Interviewer: The target is a thaumatin-like protein: MDGGLELRTGQSVDINATQGWSGRFWGRRSCSFDNSGKGSCVTGDCGGVLKCAGAGAAPPATLAEFTLDSPVDFYDVSLVDGYNMPVSIFPSGGSGECKAVTRVSDLNHRCPKDLQVLRNGTVVACNSACMAFNKLEYCCSGAYSTLETCEPTEYSNMFKASCPTSYSYAYDDPTSTFTCKGANYLIRFC

The starting minibinder, our first template, is: MEPVRFKKNRKLRLYFSDDDRVVFGFDPLFTFAMELFRDLVKENPGLTDEEILELYRLFWRFFRRR

The two are predicted to dock like this:
């Protein structure tokens, strides 16, 4: 898999995942690429190339995360790296819990000023507190690197209120990880 | 020779519904940690679904902490 593709409004693309596939999906906005696939995106950029080739998204980016057949599918939407656009996951054809992870509200409209990413006066993304402030308690690192020591903050609580079924911080597991067995998935951007 | 196992590819459909366009990215993450998780589950058939979920959460933490 090449790690990048353009979609226009109303388009879809099917990606066939092999047994036990694990990975992340994200959207990128305001991209410009030349004929060799080099350029940049304002949000979700992966090192200035169309085909990310194993490079991850530059935060802030909303992530859809999957691990298939292990021995069930695990999936989530994560805001731990911030938010740049709504993302939803809809399983089909599977068994078990198989709940949809739906967007609730556009976090860019509720983004605190300290976390806003602006372009031309418009909020285009919302940073995580970890990326914005680089403090151990926001990043769940150092003395805050366990389930018991890394707690929700005012910022992760705000993310969670906007997106109750998405990861708002690294240990937000009880409300944020979902399972389904043998499903296909629709990953909806916006 | 090992028996041929049925391998069902899963369809991951990416769909964009806004009035603009998006360039999506994806990162097929197949790390040593996820290999260890799968091996641990395989070698411990007595694990409950709850225990497997907790192990999954433990191994995925490396990708959520920044």
């Amino acid at each position: 898999m090449d790690g990048g593709l353009e979609l226009r409004t109303g388009q879809s693309v099917d990606i066939n995942a092999t047994q036990g596939w694990s990975g992340r999906f994200w959207g990128r906005r305001s991209c410009s690429f030349d004929n060799s696939g080099k350029g940049s995106c304002v949000t979700g950029d992966c090192g200035g190339v169309l085909k990310c080739a194993g490079a991850g998204a530059a935060p802030p980016a909303t992530l859809a995360e999957f691990t298939l057949d292990s021995p069930v599918d695990f999936y989530d939407v994560s805001l731990v790296d911030g938010y740049n656009m709504p993302v939803s996951i809809f399983p089909s054809g599977g068994s078990g819990e198989c709940k949809a992870v739906t967007r609730v509200s556009d976090l860019n409209h509720r983004c605190p000023k300290d976390l806003q990413v602006l372009r031309n006066g418009t909020v285009v993304a919302c940073n995580s507190a970890c990326m914005a402030f680089n403090k151990l308690e926001y990043c769940c690192s150092g003395a805050y690197s366990t389930l018991e020591t890394c707690e929700p903050t005012e910022y992760s609580n705000m993310f969670k209120a906007s997106c109750p079924t998405s990861y708002s911080y690294a240990y937000d597991d009880p409300t944020s990880t979902f399972t389904c067995k043998g499903a296909n998935y629709l990953i909806r951007f916006c | 020779m090992e028996p041929v196992r049925f391998k069902k590819n899963r369809k991951l459909r990416l769909y964009f519904s806004d009035d603009d366009r998006v360039v999506f990215g994806f990162d097929p993450l197949f790390t040593f940690a996820m290999e260890l998780f799968r091996d641990l589950v395989k070698e411990n058939p007595g694990l409950t679904d709850e225990e497997i979920l907790e192990l999954y959460r433990l191994f995925w933490r490396f990708f959520r902490r920044r």

Designer: Every structure and effect described here is a computed prediction, not a measurement.

Interviewer: Val23Pro in the binder would impair recognition of the target. True?

Designer: Not true; predicted recognition stays steady. Proline keeps the backbone pairing with target Arg28 and still touches target Cys31 and Phe33. It loses a further hydrogen bond to Arg28 and trades target Glu6 for Leu50. The template keeps valine.

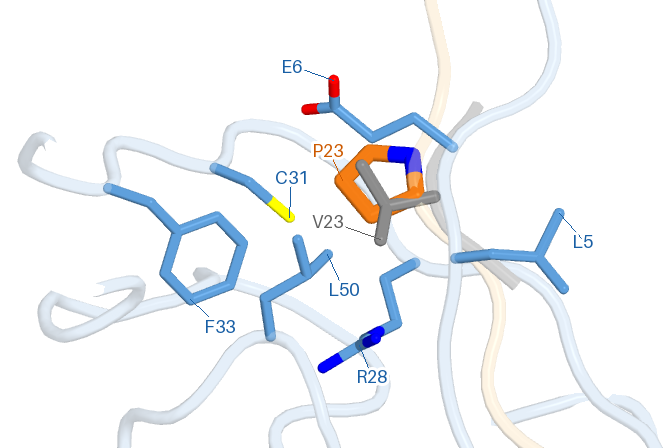
Val23Pro, with the old side chain gray, the new one orange, and target residues including Arg28, Cys31 and Phe33 blue. In every panel, a dashed line is a polar contact in that particular model; the description keeps to bonds found in a majority of the models.

Interviewer: Will Arg13Val let the binder engage the target more strongly?

Designer: No, about as strongly, by prediction. This first-strand position loses its salt bridge to target Asp14 and contact with Ser12, but its backbone still pairs with target Tyr185 and Ile187. The charge seems dispensable, though the template is unchanged.

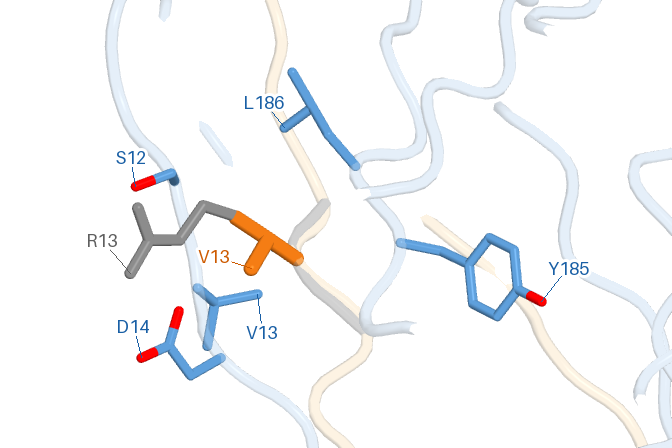
Arg13Val beside target Ser12, Asp14, Tyr185 and Leu186.

Interviewer: Is Phe24Tyr tolerated without loss of affinity?

Designer: Yes, with predicted affinity unchanged. The second-strand ring stays against target Leu5 but exchanges Leu7 and Phe189 for Ile15 and Phe25, and its backbone bonds to the target disappear. One hydrophobic patch may substitute for another. Phenylalanine stays.

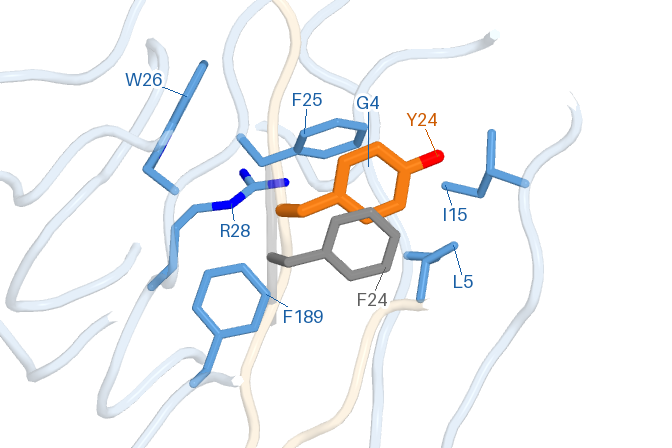
Phe24Tyr among target Leu5, Ile15, Phe25 and Phe189.

Interviewer: Phe24Trp would impair recognition. True?

Designer: Not true; modelled recognition holds steady. Like tyrosine, tryptophan gives up the backbone bonds to target Leu5 and Arg28 and settles against target Leu5, Ile15 and Phe25, also reaching Gly3. The larger ring isn't carried forward.

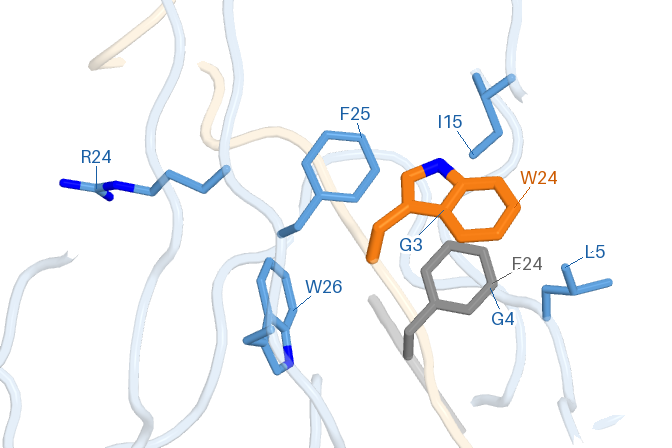
Phe24Trp near target Gly3, Leu5, Ile15 and Phe25, with the old binder overlaid on the new pose.

Interviewer: Will Arg10Trp make the binder engage more strongly?

Designer: No, about as strongly in the prediction. Arginine forms salt bridges with target Asp69 and Asp73 and pairs with Ala17. Tryptophan instead lies against target Asp14, Asn184 and Tyr185, which may compensate. The template retains arginine.

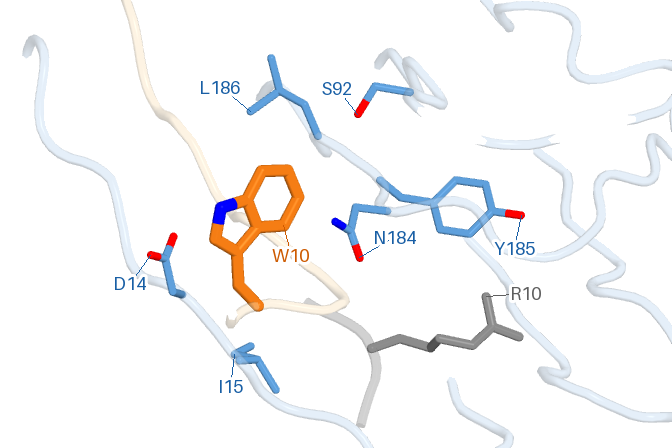
Arg10Trp near target Asp14, Asn184 and Tyr185, with the old binder overlaid on the new pose.

Interviewer: Is Val22Leu tolerated without loss of affinity?

Designer: Yes, computed affinity is about the same. At the start of the second strand, leucine preserves the backbone pairing with target Leu7 and contacts with Gly27 and Met85, while swapping target Arg28 for Phe189. This mutant isn't adopted.

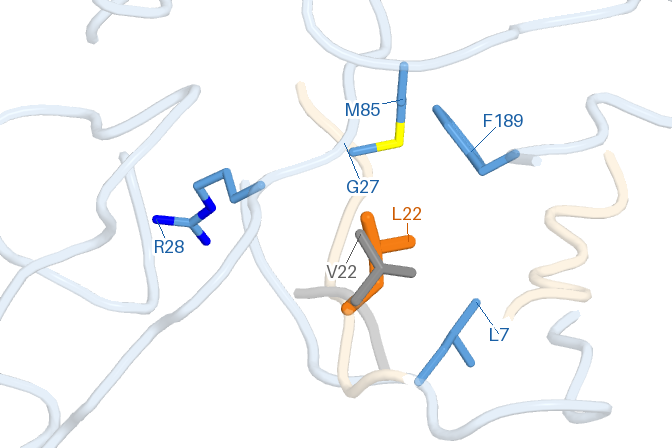
Val22Leu beside target Leu7, Gly27, Met85 and Phe189.

Interviewer: Tyr56His would impair recognition. True?

Designer: Not true; recognition is predicted to hold. From the second helix, histidine hydrogen-bonds to target Thr67 and touches Phe74 as tyrosine does, though it no longer reaches Thr177. A smaller polar ring appears sufficient, but tyrosine remains.

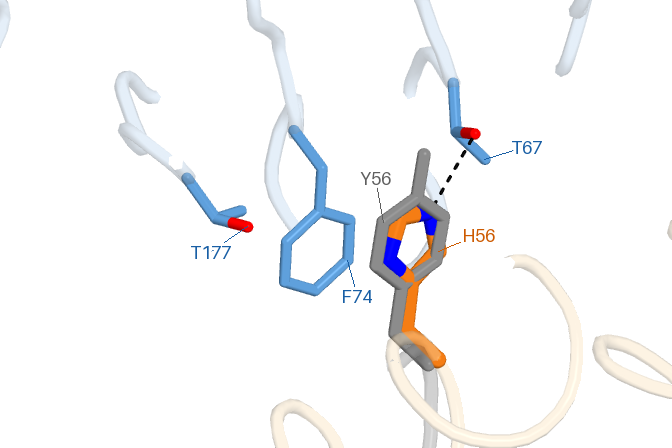
Tyr56His with target Thr67, Phe74 and Thr177.

Interviewer: Will Arg10Ser let the binder engage more strongly?

Designer: No, about as strongly, as modelled. Serine loses arginine's salt bridges and touches only target Asp14. Meanwhile binder Phe6 meets target Asn184 and Tyr185, perhaps offsetting the loss. The starting design is still the template.

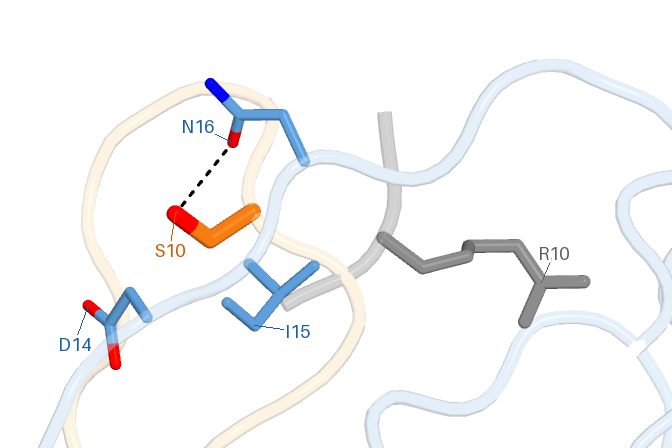
Arg10Ser near target Asp14, Ile15 and Asn16, with the old binder overlaid on the new pose.

Interviewer: Is Asp27Gln tolerated without loss of affinity?

Designer: Yes, and predicted affinity even improves. This second-strand residue still pairs with target Arg24 and rests against Trp26. Where aspartate merely touches target Gly54, glutamine hydrogen-bonds to its backbone and contacts Ala55. The longer amide can donate a hydrogen bond, which aspartate's carboxylate cannot, and that probably suits this loop. Gln27 enters the template.

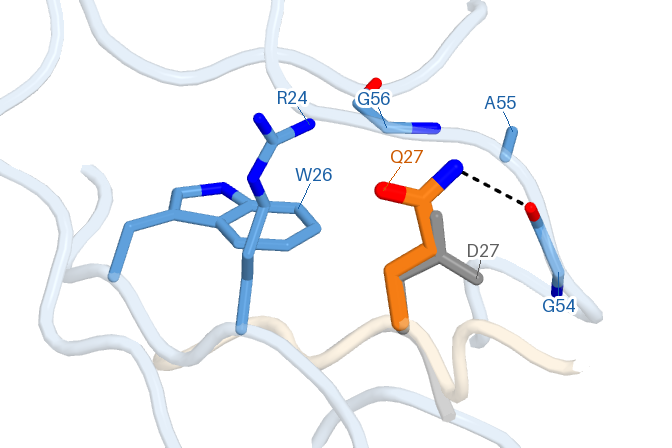
Asp27Gln beside target Arg24, Trp26, Gly54 and Ala55.

Interviewer: On that template, Phe26Gln would impair recognition. True?

Designer: Not true; computed recognition stays level. Glutamine keeps the backbone pairing with target Gly3 and contact with Phe25, replacing target Met1 and Ile15 with Trp21. The aromatic ring looks optional, although the template keeps it.

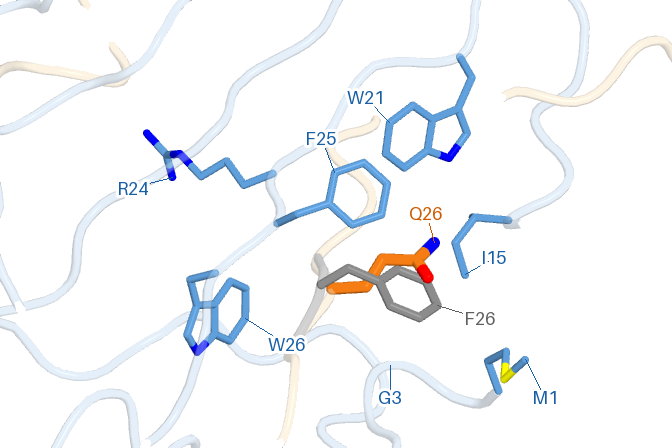
Phe26Gln among target Met1, Gly3, Ile15, Trp21 and Phe25.

Interviewer: Will Arg38Tyr let the binder engage more strongly?

Designer: Yes, more strongly, by prediction. Arginine in the first helix hydrogen-bonds to target Ser70 and the Gly20 backbone. Tyrosine bonds to the backbones of target Gly20, Trp21 and Leu68 and lies against Thr67 and Ser70. Its rigid ring plausibly holds the hydroxyl between these segments. Elsewhere, binder Asp49 gains a salt bridge with target Lys181, while binder Tyr56 loses its hydrogen bond to target Thr67. Tyr38 joins Gln27 in the template.

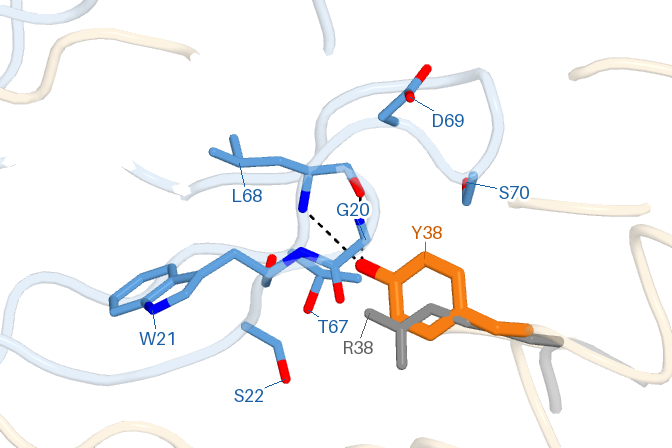
Arg38Tyr with target Gly20, Trp21, Thr67, Leu68 and Ser70.

Interviewer: Is Val22Ala tolerated without loss of affinity?

Designer: Yes, and affinity is even expected to rise. Alanine keeps the backbone pairing with target Leu7 and now nestles against it, leaving Gly27 and Met85. Binder Phe16 picks up target Met85 but loses target Gly10 and Cys190. Since leucine brings no gain earlier, a smaller residue may help by letting neighbours resettle. Ala22 is carried forward.

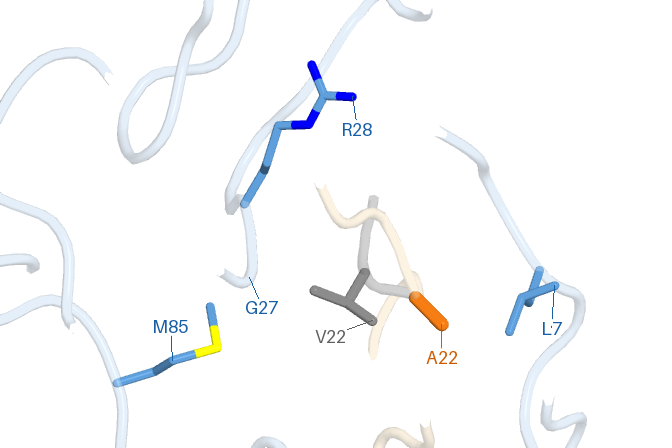
Val22Ala beside target Leu7, Gly27, Arg28 and Met85.

Interviewer: In this newer template, Tyr56His would impair recognition. True?

Designer: Not true; predicted recognition is again steady. Histidine restores the hydrogen bond to target Thr67 and keeps Phe74, but loses Thr177, as does binder Arg57. The exchange seems even, so tyrosine stays.

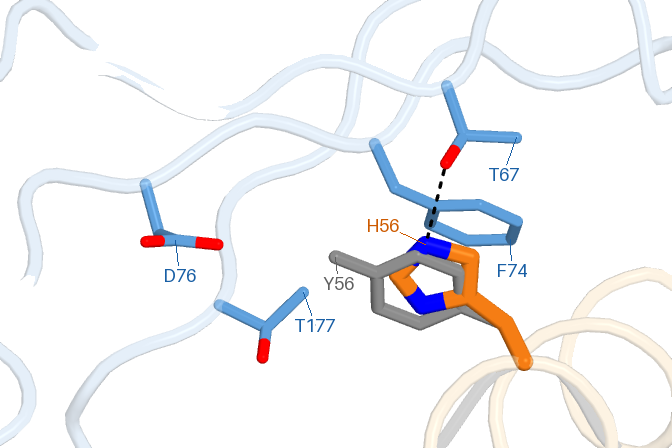
Tyr56His near target Thr67, Phe74, Asp76 and Thr177.

Interviewer: Will Phe24Tyr now let the binder engage more strongly?

Designer: No, less strongly in the prediction. Tyrosine retains the backbone bonds and contact with target Leu7, adding side contacts with target Leu5 and Val13, while binder Lys7 leaves target Gln19. These changes don't clearly explain the decline. A hydroxyl may be costly among these hydrophobic residues, whereas the earlier, neutral mutant places its ring differently. The template keeps phenylalanine.

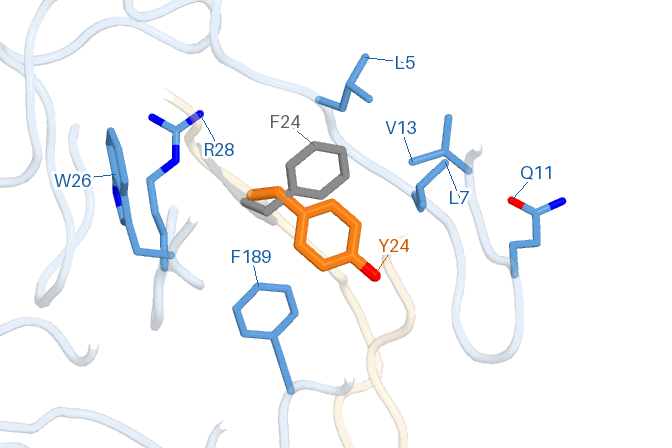
Phe24Tyr among target Leu5, Leu7, Val13 and Arg28.

Interviewer: Is Phe26Ala tolerated without loss of affinity?

Designer: Yes, modelled affinity is unchanged. Alanine loses target Met1 and Ile15 but still pairs with Gly3 and touches Phe25. As with glutamine, the backbone seems to matter more than the ring. The template stands.

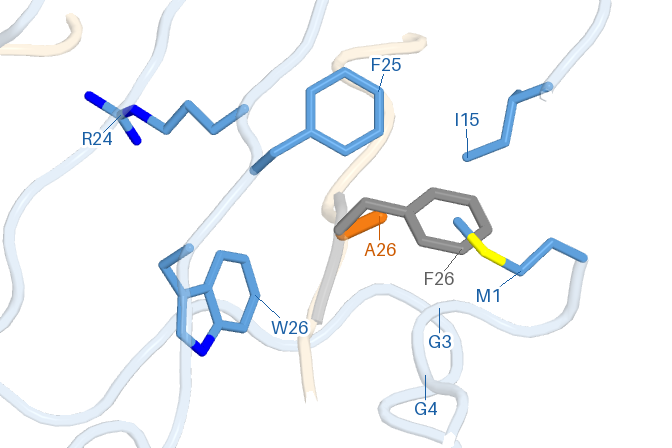
Phe26Ala with target Met1, Gly3, Ile15 and Phe25.

Interviewer: Which design is best overall?

Designer: Val22Ala+Asp27Gln+Arg38Tyr, predicted to be far better than the start, with a confidently modelled interface: MEPVRFKKNRKLRLYFSDDDRAVFGFQPLFTFAMELFYDLVKENPGLTDEEILELYRLFWRFFRRR

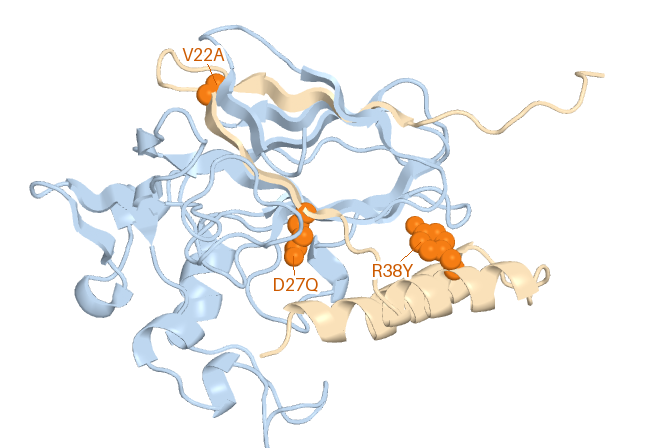
The final complex, with the target pale blue, the binder pale orange and the substituted side chains as orange spheres.

Interviewer: What does this target want from a binder?

Designer: The predictions favor strands that pair with the target's backbone, around binder positions 10 to 15 and 22 to 27. Binder Leu12, Leu14, Phe16 and Phe24 meet hydrophobic surfaces there. On the second helix, Trp60, Arg61 and Arg64 supply hydrogen bonds or salt bridges, though no substitution tests them.

The preferred binder side chains are a small alanine at 22, a glutamine at 27 that reaches the target's Gly54 loop, and a tyrosine at 38 that bonds to target backbone. Positions 10, 13, 23, 26 and 56 accept the alternatives tried without benefit. Avoid tyrosine at 24 alongside the three retained substitutions, and don't assume that a substitution neutral in one template stays neutral in the next.